How does a small antibody domain grip a surface where nonpolar side chains lie among charged ones? Burying hydrocarbon is generally favorable, but stripping water from a charge is costly unless a partner compensates. The surface here is formed by helices and loops of the low molecular weight protein-tyrosine-phosphatase Wzb from Exiguobacterium, and the binder is a nanobody.

Target: MSTRRVLFICTGNTCRSPMAMALLRSKVADQEFDVRSAGLRSMQGFDASENALQVLRERGIELEHYTQVFDDVLGRWSDIILTMTRQHKQEVGERYPELKERTFTLYEYVTGLERDINDPYGGSMNVYRQVRNELEPLVNRLVLKLTQNGNGRKTPDTRKLPKKQPKQTGE

Starting nanobody: EVQLVESGGGLVQAGGSLRLSCVASGIDAQFSEIAWYRQPPGNERDWVATILIDIADYADSVKGRFTVSRDNAKNTLYLQMNSLEPEDTATYYCWDWDSDIWGQGTLVTVSS

Co-folded model of the target and the binder:
């Protein structure tokens, strides 16, 4: 089996893309997926933001991360590039036109609508929690889409459905 | 523990409107994927609409007539149903994607 290679992109690779990367890694098998992240304006070798690491720990995720600079080598390595914002998507396509067809915002890829995930940099723990909380359902849909569950939608367990309709008459 | 409680069902004449509520507890509905399903009398349960964060999607049969919204302060989702038809008669359920929990349902009857 070939391993799927997923690359998350944000600006600095200290906040949003490391959180998305960590969340996806926690939900997929390492033998099936190689998940990385990088920044459009990052420097190599710095830690993720402490607040990003702490909100991941609240979910039982320990992340060891060092920032990476996005370049064409990482771009060609990837099977899919998932950006945090529309501006990120545009910049990847402008710098490397050959990567356009594999580059999507995360929102677009899982919902069909382009949206931005706001930068928590300089914000409180609550701002980082909100970004994590926004990322979680998007990553859940991404898992379903990557593992061939169609549009990324989970089918309800019909064994849990109520089987009777309410009575429509008294007696 | 996750619970979903539907309300707002009742008898309405064709062409009328009704708003259903789904009150959630044990989850934060703001960041949940929650769907509305309906079960017509004697039939299987059909998907009606889903909301994820603020993105809504609808079955073709209800597009333009039904709208999903939420009130985050009340941890409540709404299904606004307009231009109701007798074919909309069903028990309506909300469903939480993550927990796979159903509400108990609320009956909507649309008379001709």
């Amino acid at each position: 089996m070939s391993t799927r290679r997923v690359l998350f992109i944000c600006t600095g690779n200290t906040c949003r893309s490391p959180m998305a990367m960590a969340l996806l890694r926690s939900k997929v098998a390492d033998q099936e997926f190689d998940v990385r992240s990088a920044g459009l304006r990052s420097m190599q070798g710095f830690d993720a933001s402490e607040n990003a690491l702490q909100v991941l720990r609240e979910r039982g995720i320990e992340l060891e991360h060092y920032t990476q600079v996005f370049d064409d080598v990482l771009g060609r390595w990837s099977d899919i590039i998932l950006t945090m914002t529309r501006q990120h998507k545009q910049e990847v396509g402008e710098r490397y036109p050959e990567l356009k067809e594999r580059t999507f915002t995360l929102y677009e890829y899982v919902t069909g609508l382009e949206r931005d995930i706001n930068d928590p940099y300089g914000g409180s723990m609550n701002v980082y929690r909100q970004v994590r909380n926004e990322l979680e359902p998007l990553v859940n849909r991404l898992v379903l889409k990557l593992t061939q569950n169609g549009n990324g939608r989970k089918t309800p367990d019909t064994r849990k459905l109520p089987k009777k309709q309410p009575k429509q008459t008294g007696e | 523990e996750v619970q979903l409680v539907e309300s707002g069902g009742g008898l309405v004449q064709a062409g009328g409107s009704l708003r259903l509520s789904c009150v959630a507890s044990g989850i934060d509905a703001q960041f949940s994927e929650i769907a509305w399903y309906r079960q017509p009398p004697g039939n299987e349960r059909d998907w009606v609409a889903t909301i994820l964060i603020d993105i809504a999607d609808y079955a073709d049969s209800v597009k333009g007539r039904f709208t999903v919204s939420r009130d985050n302060a009340k941890n409540t989702l709404y299904l606004q149903m307009n231009s109701l038809e007798p074919e909309d008669t069903a028990t309506y359920y909300c469903w939480d994607w993550d927990s796979d929990i159903w509400g108990q349902g609320t009956l909507v009857t649309v008379s001709s």

Nothing here has been assayed: all structures and effects on binding are model predictions. Residues are numbered sequentially along each chain, without an antibody numbering scheme. Replacements are always in the binder, and each trial is compared with the parent sequence, the best design up to that point.

## Trial 1: position 53

If the parent sequence acquires I53L, which way does predicted binding move? Upward, most likely. In CDR2, isoleucine rests against the target's Y107, P137 and L138. Leucine keeps these helical partners and also reaches E134. Moving the branch farther from the backbone seems to improve the fit while preserving nonpolar character. I53L is carried forward.

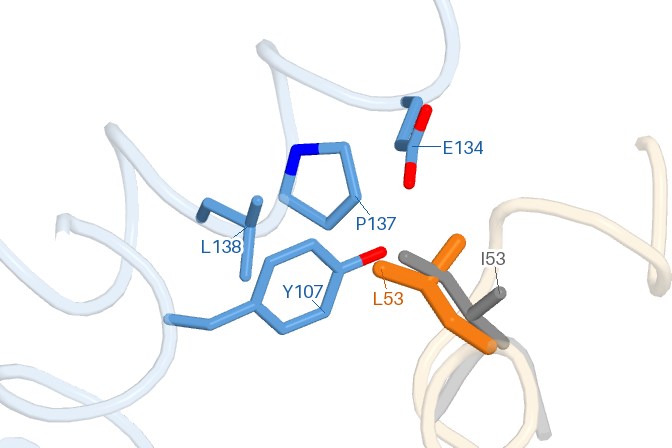
I53L beside target Y107, E134, P137 and L138, with the old side chain gray, the new one orange and target residues blue. The close-ups each come from a single predicted structure, whose polar contacts are dashed; some don't hold up in repeat predictions, and the text doesn't count them.

## Trial 2: position 55

Does I55E make the binder bind better? No, it is predicted to bind worse. This CDR2 isoleucine lies against target Y107, T111, L113 and R115, of which glutamate retains only L113, forming no salt bridge with the arginine. The binder shifts: its W97 gains target R141, but its L52 and L53 lose P137, and L53 also loses E134. A charge appears to be a poor substitute for hydrocarbon here.

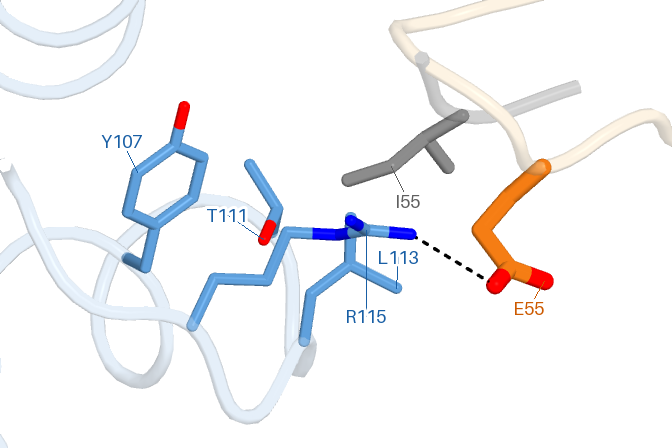
I55E with target Y107, T111, L113 and R115.

## Trial 3: position 30

How would Q30K change engagement with the target? Predicted engagement stays about the same. Glutamine in CDR1 only grazes target Q130, as does lysine, although the binder moves. The new charge probably remains in water, where it matters little. The parent sequence keeps Q30.

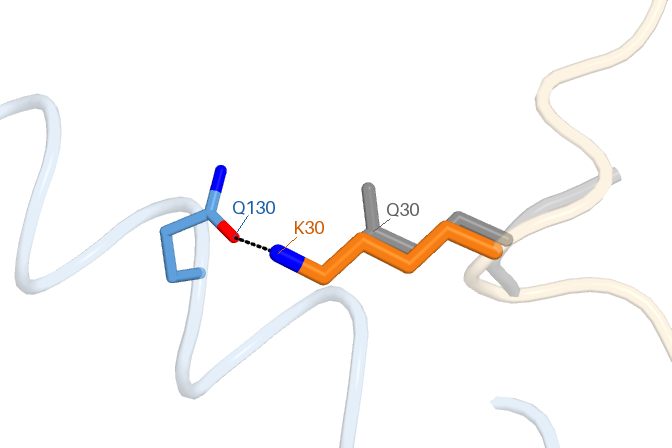
Q30K near target Q130.

## Trial 4: position 52

Suppose the parent sequence takes on L52P: where does binding go? Sharply downward, the model predicts. Leucine in CDR2 nestles against target P137 and R141, whereas the proline variant cannot be placed reliably. Proline has less reach and restricts the backbone, so it may disturb the loop as well as remove contact.

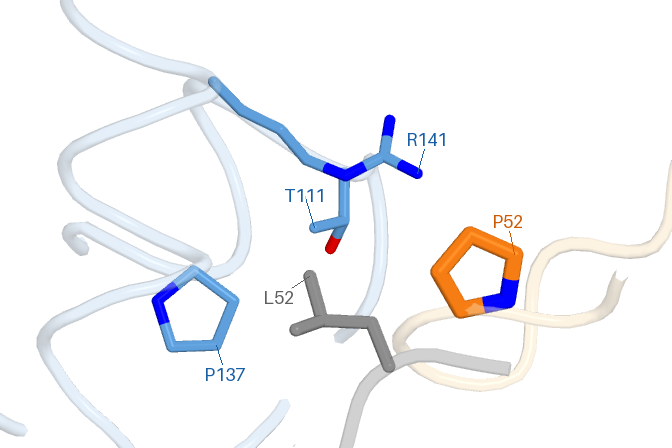
L52P with target T111, P137 and R141.

## Trial 5: position 57

Is binding stronger with D57E? Yes, predicted binding goes up. The CDR2 aspartate forms a salt bridge with target R153. With some repositioning of the binder, glutamate pairs with both R153 and R141. Its extra methylene plausibly lets the same charge serve both arginines. D57E joins I53L in the parent sequence.

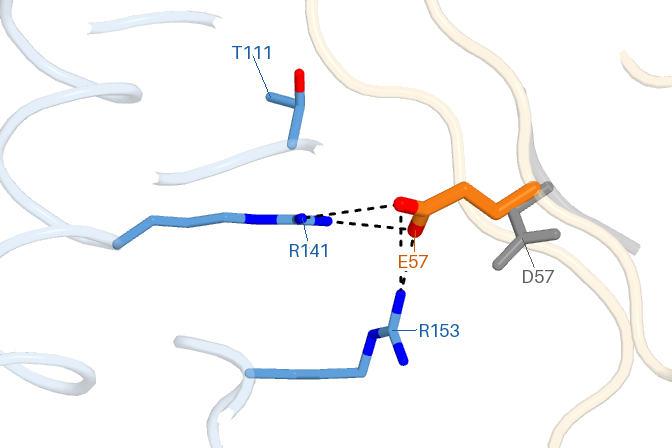
D57E with target T111, R141 and R153.

## Trial 6: position 52

What would L52H do to engagement? It weakens it in the model. Leucine's contacts with target P137 and R141 give way to glancing ones with T111 and R141. As the binder moves, its D28 gains a hydrogen bond to target N133 and its E33 a salt bridge to R153. However, binder F31 loses Q130, and L53 loses E134 and P137. The new polar interactions apparently cannot repay the lost packing.

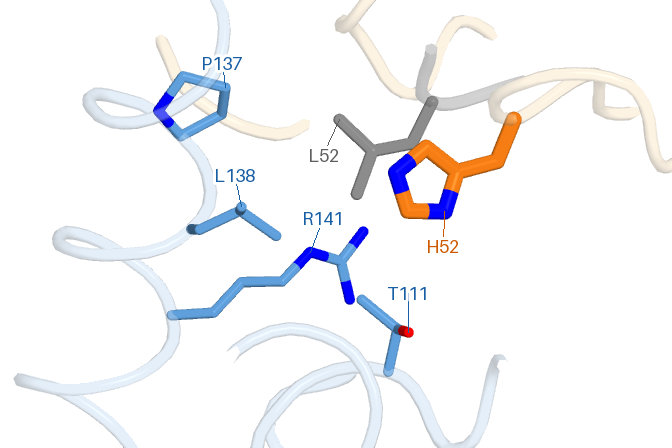
L52H with target T111, P137, L138 and R141.

## Trial 7: position 52

With L52Y in the parent sequence, which way would binding move? Downward, by the prediction. Tyrosine keeps target R141 but trades P137 for T111. The binder resettles, separating its F31 from target Q130, its I55 from Y107 and its E57 from R153. Like histidine, this ring seems to fit less well than leucine's flexible, branched chain.

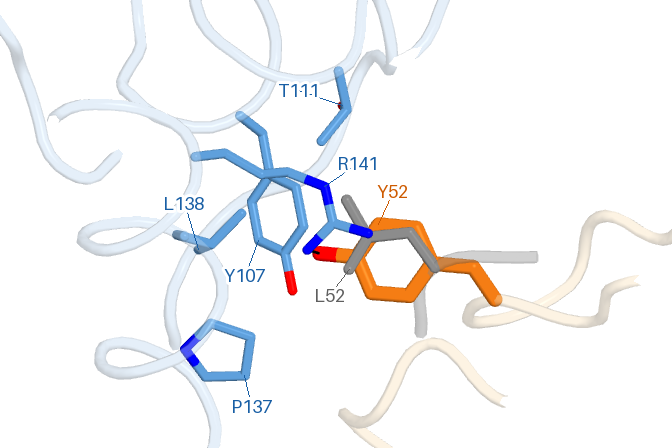
L52Y with target Y107, T111, P137, L138 and R141.

## Trial 8: position 53

Does L53H improve binding? No, predicted binding is far worse. Histidine keeps leucine's contacts with target Y107, E134 and P137, and adds a hydrogen bond to the E134 backbone. It loses L138, though, and binder F31 loses E134. One hydrogen bond is probably poor compensation for putting a polar ring where both aliphatic residues reach the target's leucine.

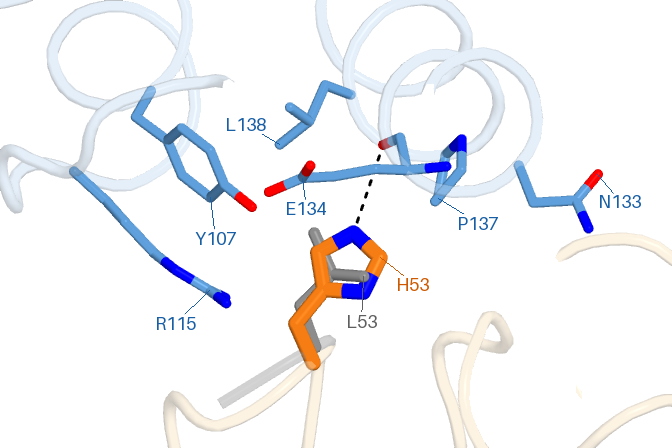
L53H with target Y107, R115, N133, E134, P137 and L138.

## Trial 9: position 30

How would Q30L affect engagement? It is predicted to weaken it greatly. Glutamine only brushes target Q130, and leucine finds no lasting partner as the binder moves. So small a contact change does not explain so large a loss. Since lysine is tolerated, this position may prefer a polar side chain.

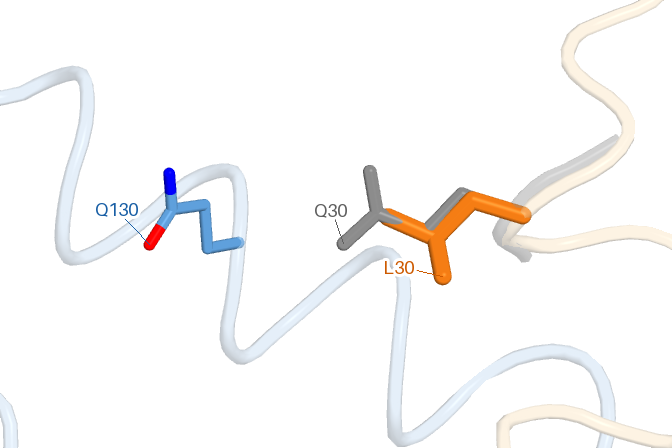
Q30L near target Q130.

## Trial 10: position 31

If the parent sequence gains F31I, what happens to binding? It falls steeply in the model. The CDR1 phenylalanine covers target Q130, N133 and E134, while isoleucine meets N133, E136 and P137. The binder shifts, and its E57 loses the salt bridge to target R141. A flat ring may suit this polar stretch of helix better than a compact branched chain.

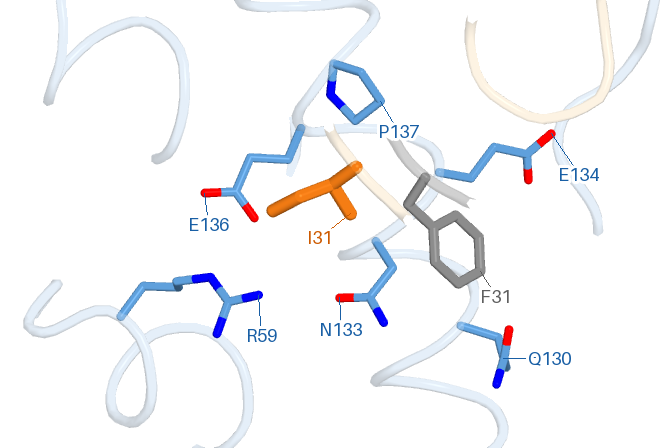
F31I with target R59, Q130, N133, E134, E136 and P137.

## Trial 11: positions 52 and 57

Does L52V+E57A give better binding? No, the prediction is far worse. In the parent sequence, L52 contacts target P137 and R141, and E57 pairs with R141 and R153. The variant yields no trustworthy arrangement on the target. Shortening the leucine and removing the charge could each hurt, but their effects cannot be separated.

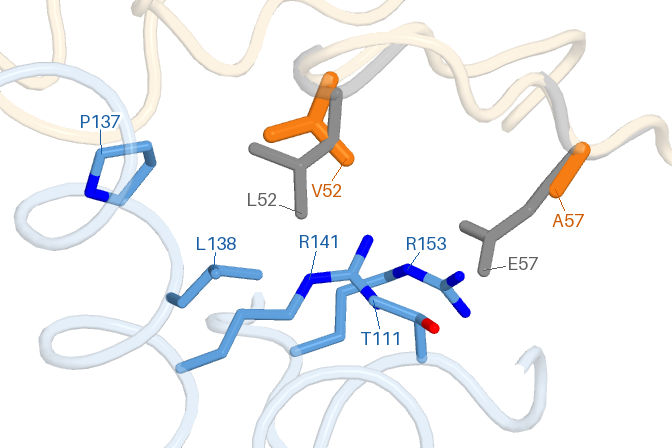
L52V+E57A laid onto the parent sequence's pose, with target T111, P137, L138, R141 and R153.

## Trial 12: position 97

How would W97Y alter engagement? It weakens the computed engagement. Both rings at this CDR3 position touch target N140, L144 and K154, and the backbone hydrogen bond to K154 persists. These unchanged contacts leave the decline unexplained.

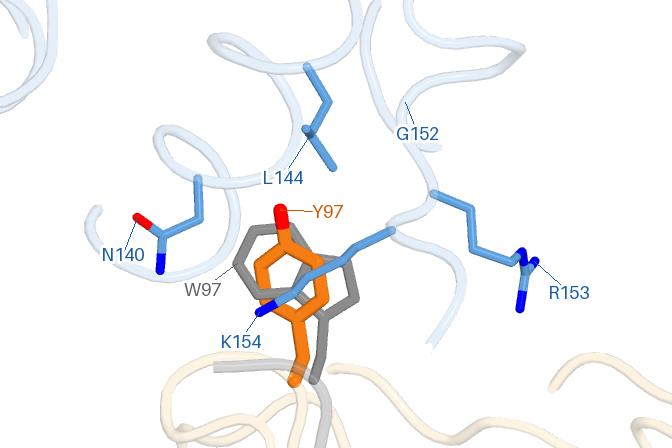
W97Y with target N140, L144, G152, R153 and K154.

## Trial 13: position 33

Should the parent sequence acquire E33P, where would binding head? Far downward, the model suggests. The CDR1 glutamate forms a salt bridge with target R141, and with proline no dependable complex emerges. Proline removes both the charge and a backbone hydrogen-bond donor, so lost pairing, altered local structure or both could be responsible.

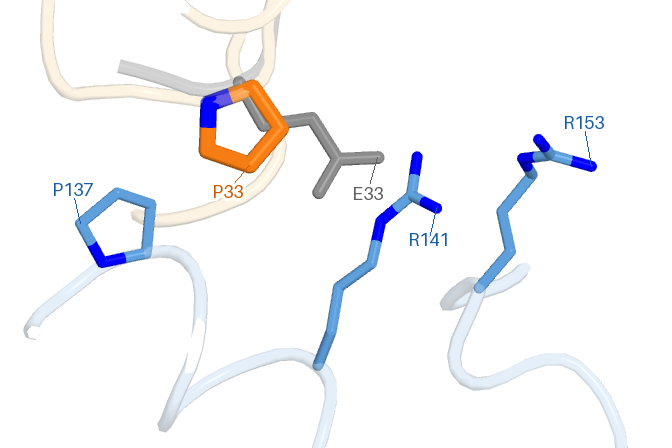
E33P laid onto the parent sequence's pose, with target P137, R141 and R153.

## Trial 14: positions 57 and 98

Does E57G+D98G help the binder bind? No, it is expected to bind worse. The binder adopts another orientation, in which G57 merely skims target L161 and the salt bridges to R141 and R153 are gone. In CDR3, D98 lightly touches target N140 and K154, while G98 has no consistent partner. Lost charge pairing and added flexibility are plausible causes, though neither replacement is isolated.

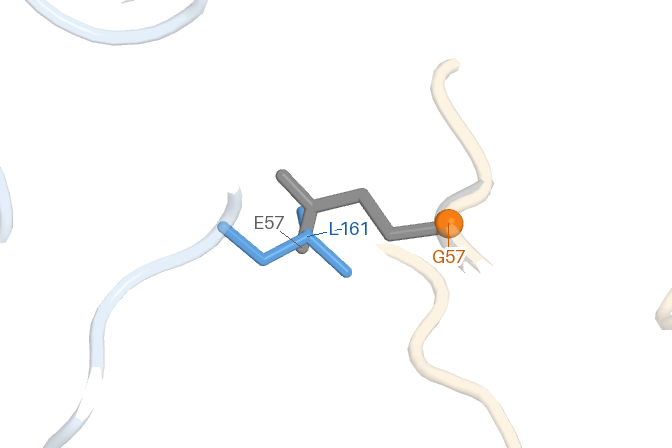
E57G near target L161, with the old binder laid onto the new pose.

## Trial 15: positions 31 and 97

How would F31Y+W97V change engagement? It strengthens it, according to the model. Tyrosine keeps an aromatic ring against target N133 and E134 but gives up Q130. Valine loses tryptophan's contacts with N140 and L144, while retaining contact with K154 and the backbone hydrogen bond to it. The binder adjusts, and its W95 gains target T155. That adjustment may help, but neither replacement can take the credit alone. Both are carried forward.

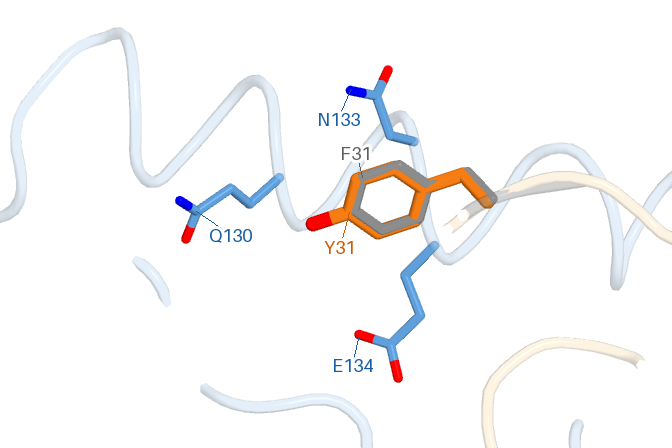
F31Y with target Q130, N133 and E134.

## What this target wants

The best design carries F31Y+I53L+D57E+W97V. Its predicted binding is far better than the starting nanobody's, and its interface is modelled with confidence.

Final nanobody: EVQLVESGGGLVQAGGSLRLSCVASGIDAQYSEIAWYRQPPGNERDWVATILLDIAEYADSVKGRFTVSRDNAKNTLYLQMNSLEPEDTATYYCWDVDSDIWGQGTLVTVSS

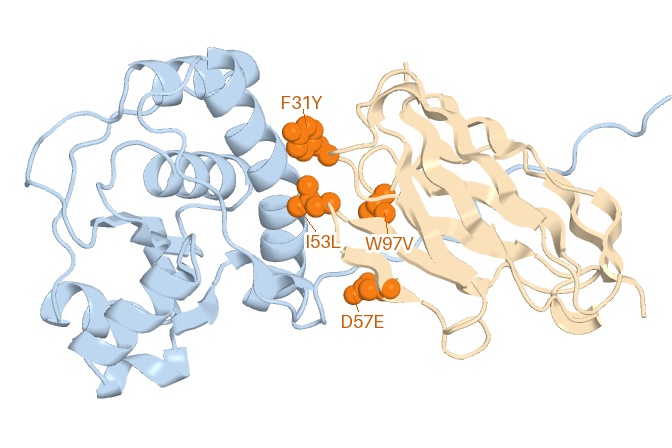
The final complex, with the target pale blue, the binder pale orange and side chains that differ from the start as orange spheres.

The predictions favor an aliphatic CDR2 core: binder L52 against target P137 and R141, L53 against Y107, P137 and L138, and I55 against Y107, T111, L113 and R115. Around it they favor acids that reach arginines, with binder E33 meeting target R141 and E57 meeting R141 and R153. Binder D54 also pairs with target R115, though it is never varied.

An aromatic ring at binder position 31 appears to suit target N133 and E134, and position 30 seems best kept polar. Position 97 retains its backbone hydrogen bond to target K154 with every side chain tried, and valine serves there alongside Y31. Binder Y37, R45, W47, W95 and W102 contact the target loop from R153 to P162, but their preferences are untested.

The predictions argue against rings at binder position 52, histidine at 53, glutamate at 55, proline at 33 or 52, leucine at 30, isoleucine at 31 and tyrosine at 97. Both paired replacements that remove the acid at 57 also fare worse. Here, new polar bonds are not predicted to pay when they come at the expense of the nonpolar core.